The target is CasB, a subunit of the CRISPR Cascade complex, from Nitrosomonas sp. Nm166. Its sequence, which may be one domain of the protein, is: MLRLLYCLPLIRHQDNGDSLGKALAKADINEKRLFMVIRSQEPNDLIQLRRLLKQAEPQLDWLSTAKTLYYWNDLAKRQLLEDFFFYQNIKMTA

The binder is a nanobody (VHH) that starts as: QVQLVESGGGLVQAGGSLRLSCAASGFTLSGANVHWYRQAPGKEREWVAAITLSTGEIHYADSVKGRFTISRDNAKNTVYLQMNSLKPEDTAVYYCNVLRITRSLELENYWGQGTQVTVSA

Computed backbone of the complex, before any changes:
């Protein structure tokens, strides 16, 4: 999958690392940018996702992130967004 | 139709306890993430606590940690906020919130109407 190969070099593994959605929330990624990636098609989604990863510089659980990027289906996107908003809301007051 | 209804608020003396309820209708809470917020007069809404109902992961704001406990009753489709050792600073309208992502990847953000908690010195 081109998405995995294009984005994989930007992913740093950490044992018990964050999910992609959590990491993007902790990096203060704007939700509108995340939705633009989610709703875009190749190649624009790859370009925008890579830009988000460069900004976030995430420390992730590699296997779970690789699965998300490999499948990139509606379930994976929904889980990504639900994690993002859950942790974004927690961060607002921490 | 999704509805959230908070209840259990009231007037209590400092050091007292209250249990707030957030009852949901129109969807099942067992797979949703639930937040509690509060808003004191003249202040911005403040996040208080959250639970992921799929895994049971729980988080609290530092200001309430150790005093408040979030829990659920799936049979009643309800999330609770047990508030102990209440202080006048806890005086606020308390809201429950569910933010969910639809199958069409759209954001839906549901709020209850709030329940007033007043803690007298």

Numbering runs sequentially along each chain and follows no antibody scheme. The site is mostly helical, covering target residues D74 to A94 along with F35, I38 and R39. All structures and binding changes here come from computer prediction, and none was measured in a lab. Each round mutates the template, meaning the best design so far.

## Round 1

What does L99->W + T102->S + R103->Y + L105->I do to the nanobody's CDR3 loop?

The calculation disfavors it. In the template, L99 rests on target F85, T102 and R103 lie near R78, and L105 lies against K77 and R78 while its backbone hydrogen-bonds to R39. The variant cannot be placed reliably, and no single mutation can be blamed.

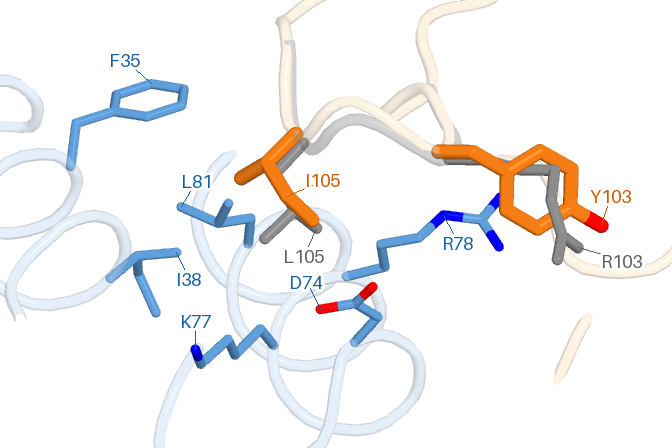
L105->I and R103->Y near target I38, K77, R78 and L81, with old side chains gray, new ones orange and target residues blue. Only one of the repeated predictions is pictured each time, with dashes for its possible hydrogen bonds; only those that persist from model to model count as bonds in the text.

## Round 2

How does E106->A, also in CDR3, fare?

Predicted binding is essentially unchanged, so the template stays. E106 only grazes target R39, and alanine makes no lasting contact. Despite their opposite charges, E106 and R39 seem to gain little from each other.

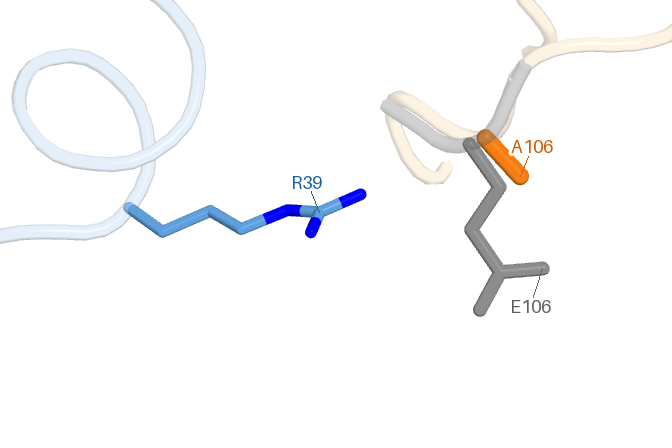
E106->A beside target R39.

## Round 3

What happens with L105->E?

It is predicted to impair binding. An acid might seem a natural partner for target K77 and R78, yet the variant finds no dependable pose. Lysine and arginine have long hydrocarbon stems, and leucine probably covers these in a way that a water-loving carboxylate cannot.

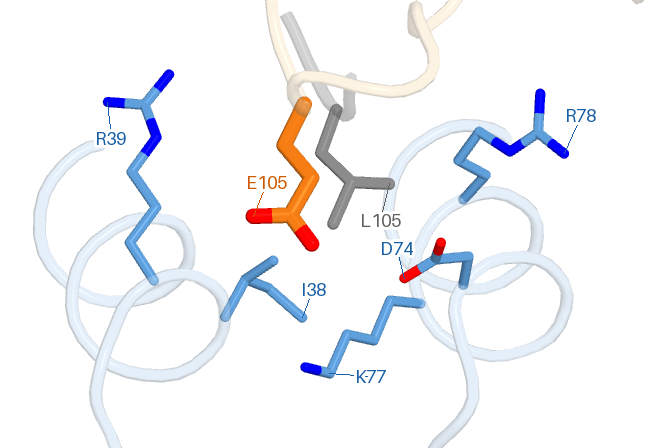
L105->E among target R39, D74, K77 and R78.

## Round 4

How does T52->P + T102->D + L105->K + L107->W compare with the template?

It is strongly disfavored by the calculation. The mutations disturb T52 of CDR2, which sits on target F86, and L107 of CDR3, which sits on F85, while putting charges at 102 and 105. The binding mode becomes uncertain, and the cause could lie with any of them.

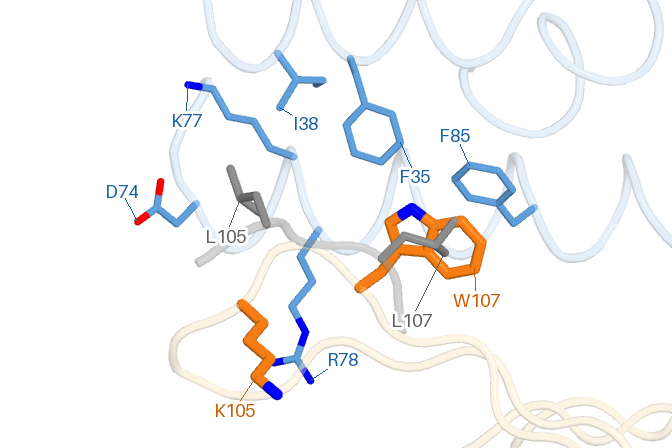
L105->K and L107->W near target K77, R78 and F85, with the variant laid onto the template's pose.

## Round 5

What follows from E57->Y + H59->L + I101->D + L107->Y?

Binding is predicted to be greatly impaired. In the template's CDR2, E57 hydrogen-bonds to target Y87, and H59 touches F86 and I90. In CDR3, I101 nestles among R78, L81, E82 and F85. No clear pose survives. Aspartate in that largely oily niche, next to E82, is a plausible culprit, though it is not tested alone.

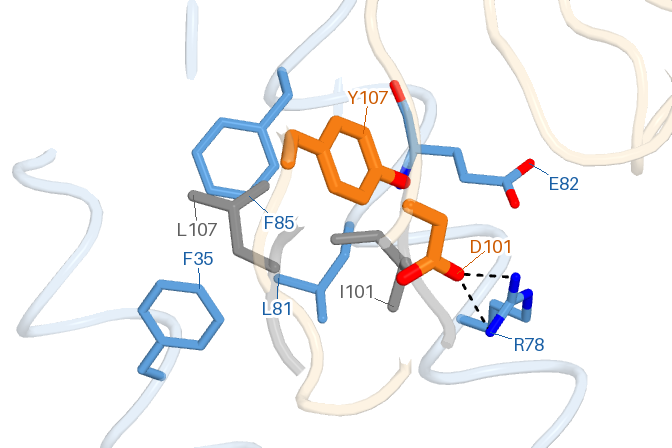
I101->D and L107->Y near target L81, E82 and F85.

## Round 6

What is the effect of L105->Y?

The calculation rates it about level with the template, which stays. Tyrosine keeps leucine's contacts, reaches target I38 and L81, and hydrogen-bonds to D74. Elsewhere, binder E57 gains a salt bridge to target K22. Added contacts do not necessarily mean better predicted binding.

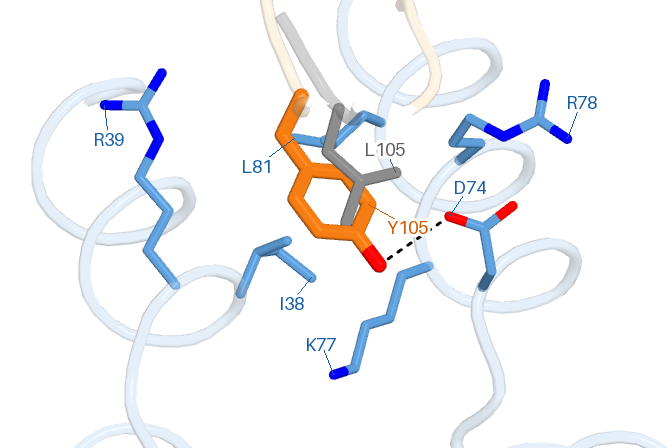
L105->Y among target I38, D74, K77, R78 and L81.

## Round 7

And L105->M?

It makes little predicted difference, and leucine remains. Methionine preserves the backbone bond to target R39 and the packing against K77 and R78, adding I38, D74 and L81. The position appears to accept several shapes of sizeable, mostly nonpolar side chain.

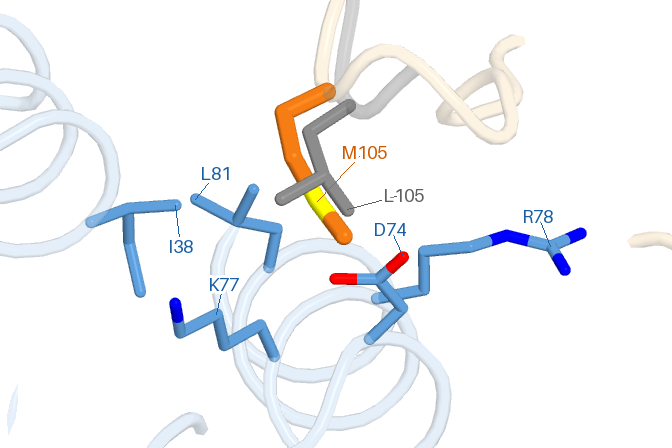
L105->M among target I38, K77, R78 and L81.

## Round 8

How does the calculation treat I101->L?

It disfavors the swap. Leucine retains the backbone hydrogen bond to target R78 and still touches R78, L81 and E82, but it loses F85. New contacts from binder T102 and L105 do not compensate. The two residues are isomers, so shape is the likely issue: isoleucine branches nearer the backbone and seems to fit this niche better.

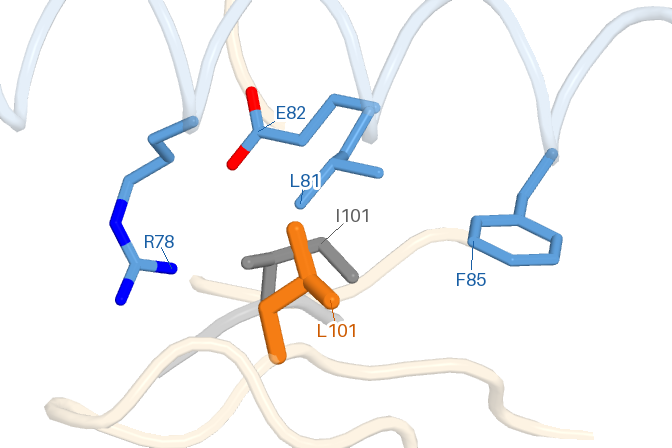
I101->L with target R78, L81, E82 and F85.

## Round 9

What comes of L99->A?

Predicted binding holds roughly steady, and the template is kept. Alanine gives up leucine's contact with target F85 and forms no stable replacement. That contact appears dispensable, perhaps because binder I101 and L107 also cover the ring.

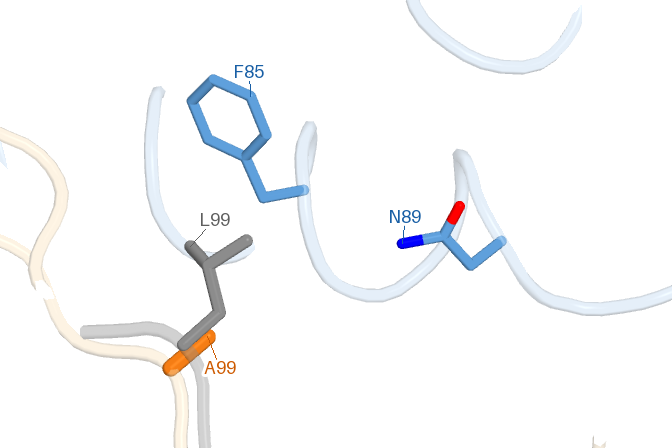
L99->A near target F85 and N89.

## Round 10

Where does N33->Y + A50->D + E57->T + T102->Q leave the design?

It is heavily disfavored by the calculation. N33 in CDR1 and A50 in CDR2 both rest on target F86, and E57 bonds to Y87. The variant has no trustworthy pose. Bulk and charge beside F86 could be responsible, as could the shorter residue at 57.

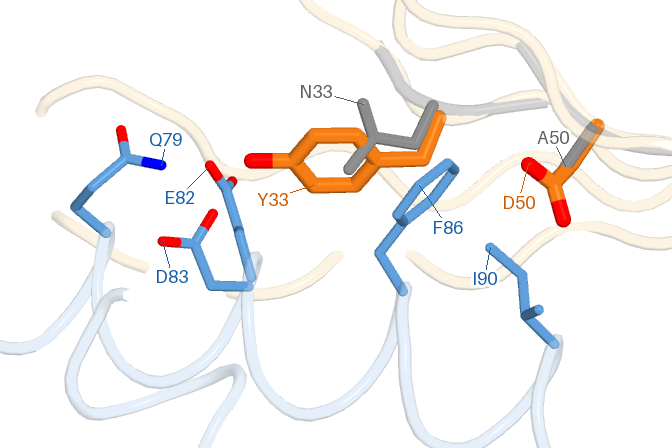
N33->Y and A50->D near target E82, D83 and F86, with the variant laid onto the template's pose.

## Round 11

What does T52->Y do in CDR2?

It is predicted to improve binding and becomes the template. Threonine touches only target F86. Tyrosine spreads across E82, D83 and F86, hydrogen-bonding to Q79 and to both the side chain and backbone of D83. A ring tipped with a hydroxyl plausibly suits this spot, where an aromatic residue borders polar ones. Binder L105 also gains contact with I38 and L81, while L99 loosens its hold on F85.

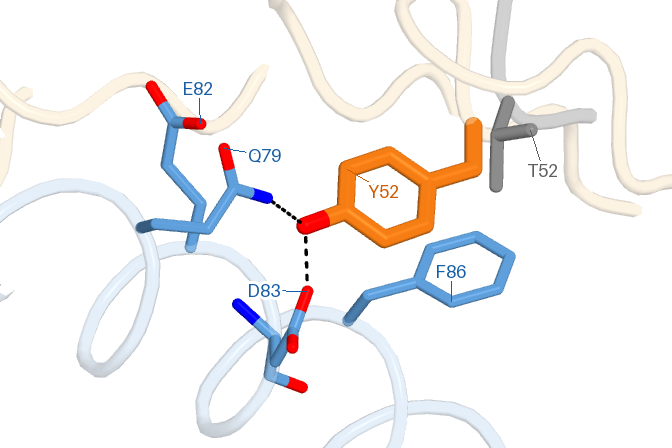
T52->Y with target Q79, E82, D83 and F86.

## Round 12

How does L99->I fare on this template?

The calculation sees no real change, so it is not adopted. Leucine and isoleucine alike only skim target F85 and N89. Binder R103 moves close to the similarly charged R78, with no evident net cost.

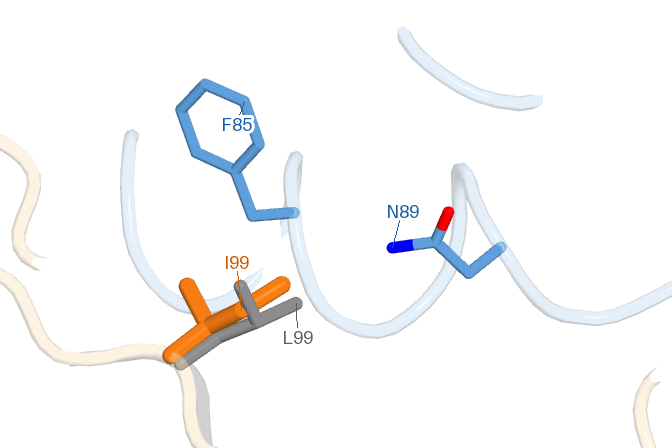
L99->I near target F85 and N89.

## Round 13

What is the result of N33->G + E57->Q + I101->R + L107->K?

A large impairment of binding is predicted. Glycine removes the N33 side chain from beside target E82 and F86, and glutamine neutralizes the partner of Y87. Positive charges replace both hydrophobic residues on F85, one of them next to R78. Any of these could explain why the variant fails to settle into a pose.

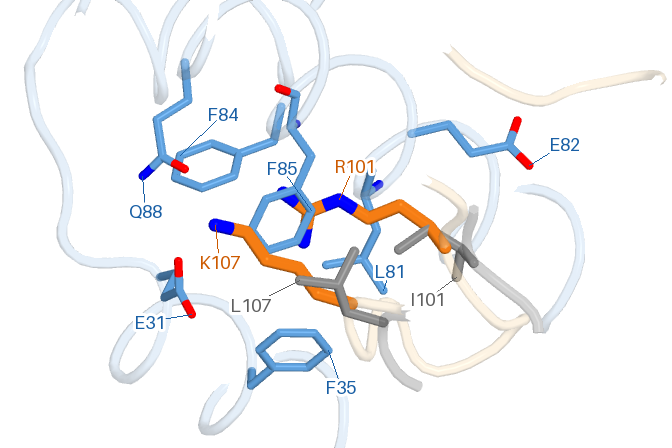
I101->R and L107->K near target L81, E82 and F85, with the variant laid onto the template's pose.

## Round 14

How about N33->E + T102->G + R103->E + L107->Y?

The calculation favors this set, and all four mutations enter the template. Position 33 trades a hydrogen bond to the backbone of target E82 for bonds to N89 and the backbone of F86. Y107 keeps leucine's contact with F85 and adds another bond to N89. G102 and E103 merely brush R78, though the charge reversal may suit that positive neighbor. Binder H35 and A50 leave F86 as E57 meets it, and framework W47 reaches A94. The bonds to N89 are an appealing explanation, but the credit belongs to the group.

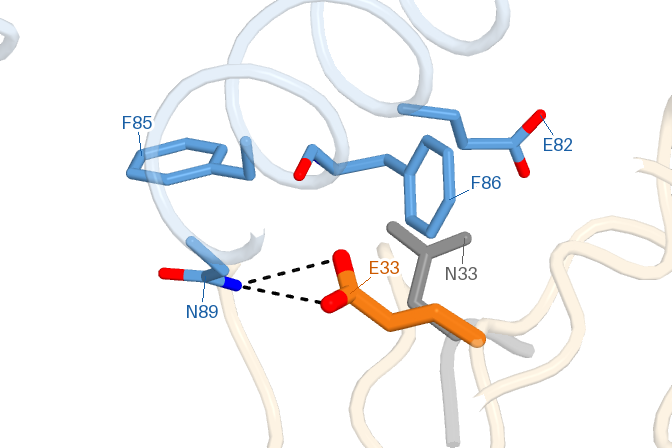
N33->E with target E82, F85, F86 and N89.

## Round 15

What happens with Y107->G?

It is predicted to impair binding severely. Glycine can neither cover target F85 nor reach N89, and the model no longer docks the nanobody convincingly. A substantial side chain seems necessary here, although glycine may also make the loop too flexible.

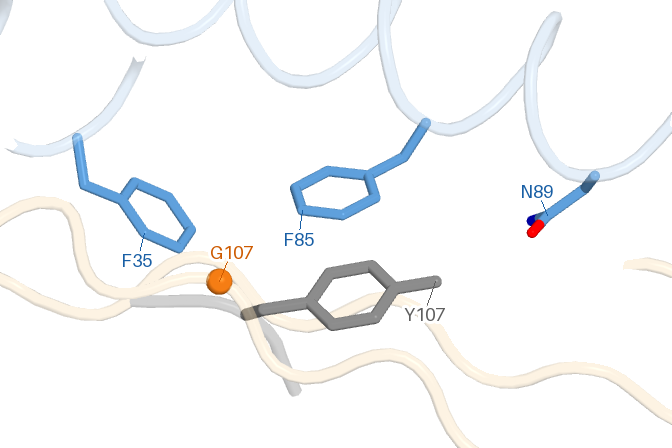
Y107->G near target F35, F85 and N89.

## Round 16

What does L99->I do in the present template?

This time the calculation favors it, and it is carried forward. Both residues make only glancing contact with target N89, so direct contacts do not explain the gain. Binder I101 regains its backbone bond to R78, while R100 approaches that same positive residue. Isoleucine may act indirectly by shaping CDR3, and comparison with round 12 suggests that its effect depends on its neighbors.

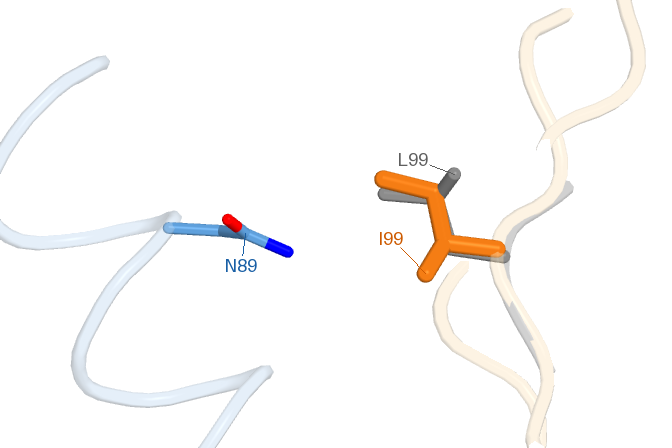
L99->I beside target N89.

## Round 17

What is the consequence of E57->S?

The calculation strongly disfavors it. Glutamate lies against target F86 and Y87 and hydrogen-bonds to Y87, whereas serine is too short to do more than graze them. Binder E33 also loses its packing on N89, and Y107 its bond to that residue. E57 may therefore help position the whole nanobody.

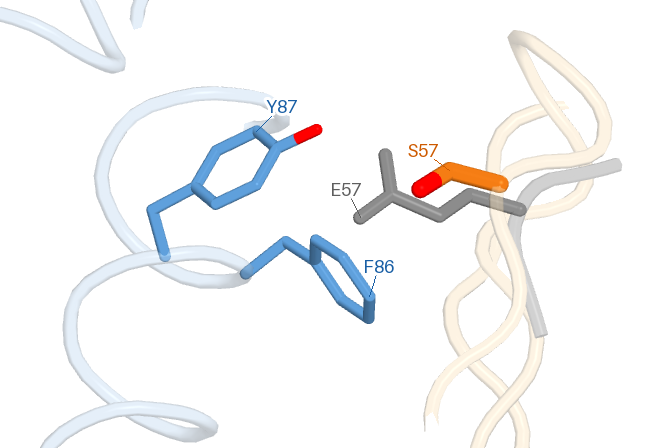
E57->S with target F86 and Y87.

## Round 18

How does L105->E fare in this background?

Predicted binding is sharply impaired. Leucine here sits against target K77, R78 and L81, and with glutamate the pose becomes unreliable. As in round 3, nonpolar contact appears to matter more than pairing with the nearby positive charges.

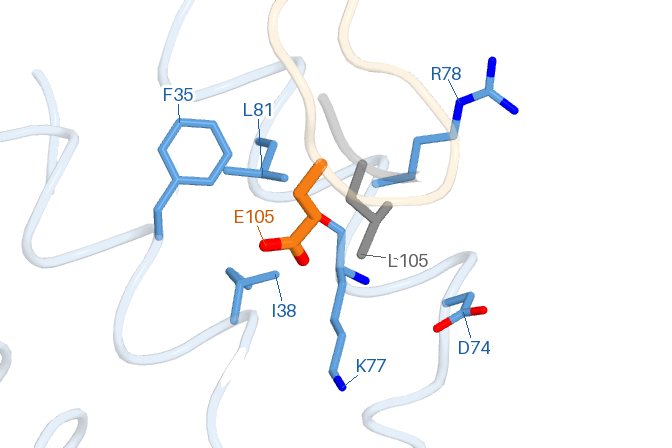
L105->E near target K77, R78 and L81, with the variant laid onto the template's pose.

## Round 19

What does G31->H + E33->H + L105->F + Y107->S bring?

It is disfavored by a wide margin in the calculation. H31 in CDR1, like glycine, hardly meets target E82. F105 adds contacts with I38 and D74 and a backbone bond to R39. H33 shifts toward E82 and F85, S107 still touches F85, and both lose their hydrogen bonds to N89. Binder E57 also slips off F86. Losing N89 is a reasonable suspect, though the mutations are not separated.

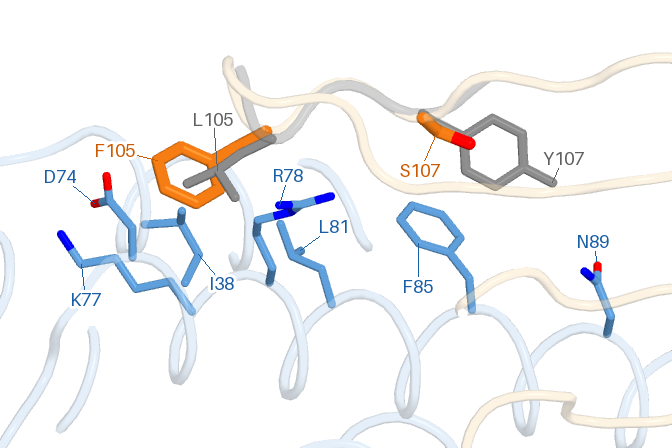
L105->F and Y107->S with target I38, K77, R78, F85 and N89.

## What the target wants

The best design is the template from round 16, carrying N33->E + T52->Y + L99->I + T102->G + R103->E + L107->Y. It is predicted to bind far better than the start, with a confidently modelled interface.

Its sequence is: QVQLVESGGGLVQAGGSLRLSCAASGFTLSGAEVHWYRQAPGKEREWVAAIYLSTGEIHYADSVKGRFTISRDNAKNTVYLQMNSLKPEDTAVYYCNVIRIGESLEYENYWGQGTQVTVSA

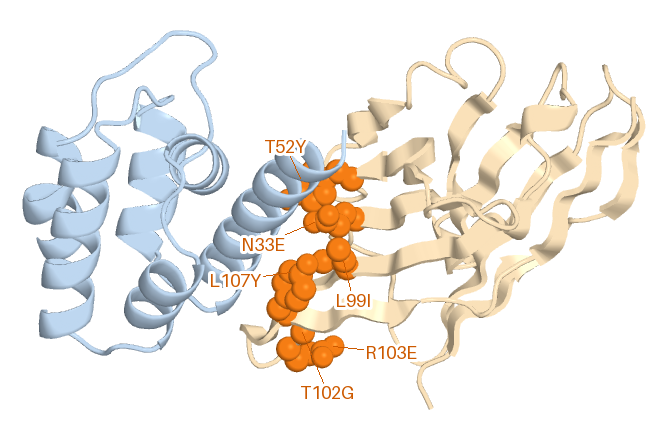
The whole final complex, with the target pale blue, the binder pale orange and side chains that differ from the start as orange spheres.

The predictions favor a binder that covers target F85 and F86 and hydrogen-bonds to the polar residues around them. Around F86, they favor tyrosine at binder position 52, reaching D83, and glutamate at 57, reaching Y87. On F85, they favor isoleucine at 101 and a large residue at 107. Y107 and E33 both bond to N89, though they arrive as part of a group. Binder position 105 suits leucine, methionine or tyrosine against K77, R78 and L81. Isoleucine at 99 helps in the final context, probably indirectly. Binder W47 and H59 cover the end of the site around I90, but neither is tested alone.

The predictions argue against glutamate at binder position 105, leucine at 101, serine at 57 and glycine at 107. Charges at 101 also look risky, although they appear only in combinations. Extra contacts at 105 bring no predicted gain by themselves, and the side chain at 106 appears dispensable.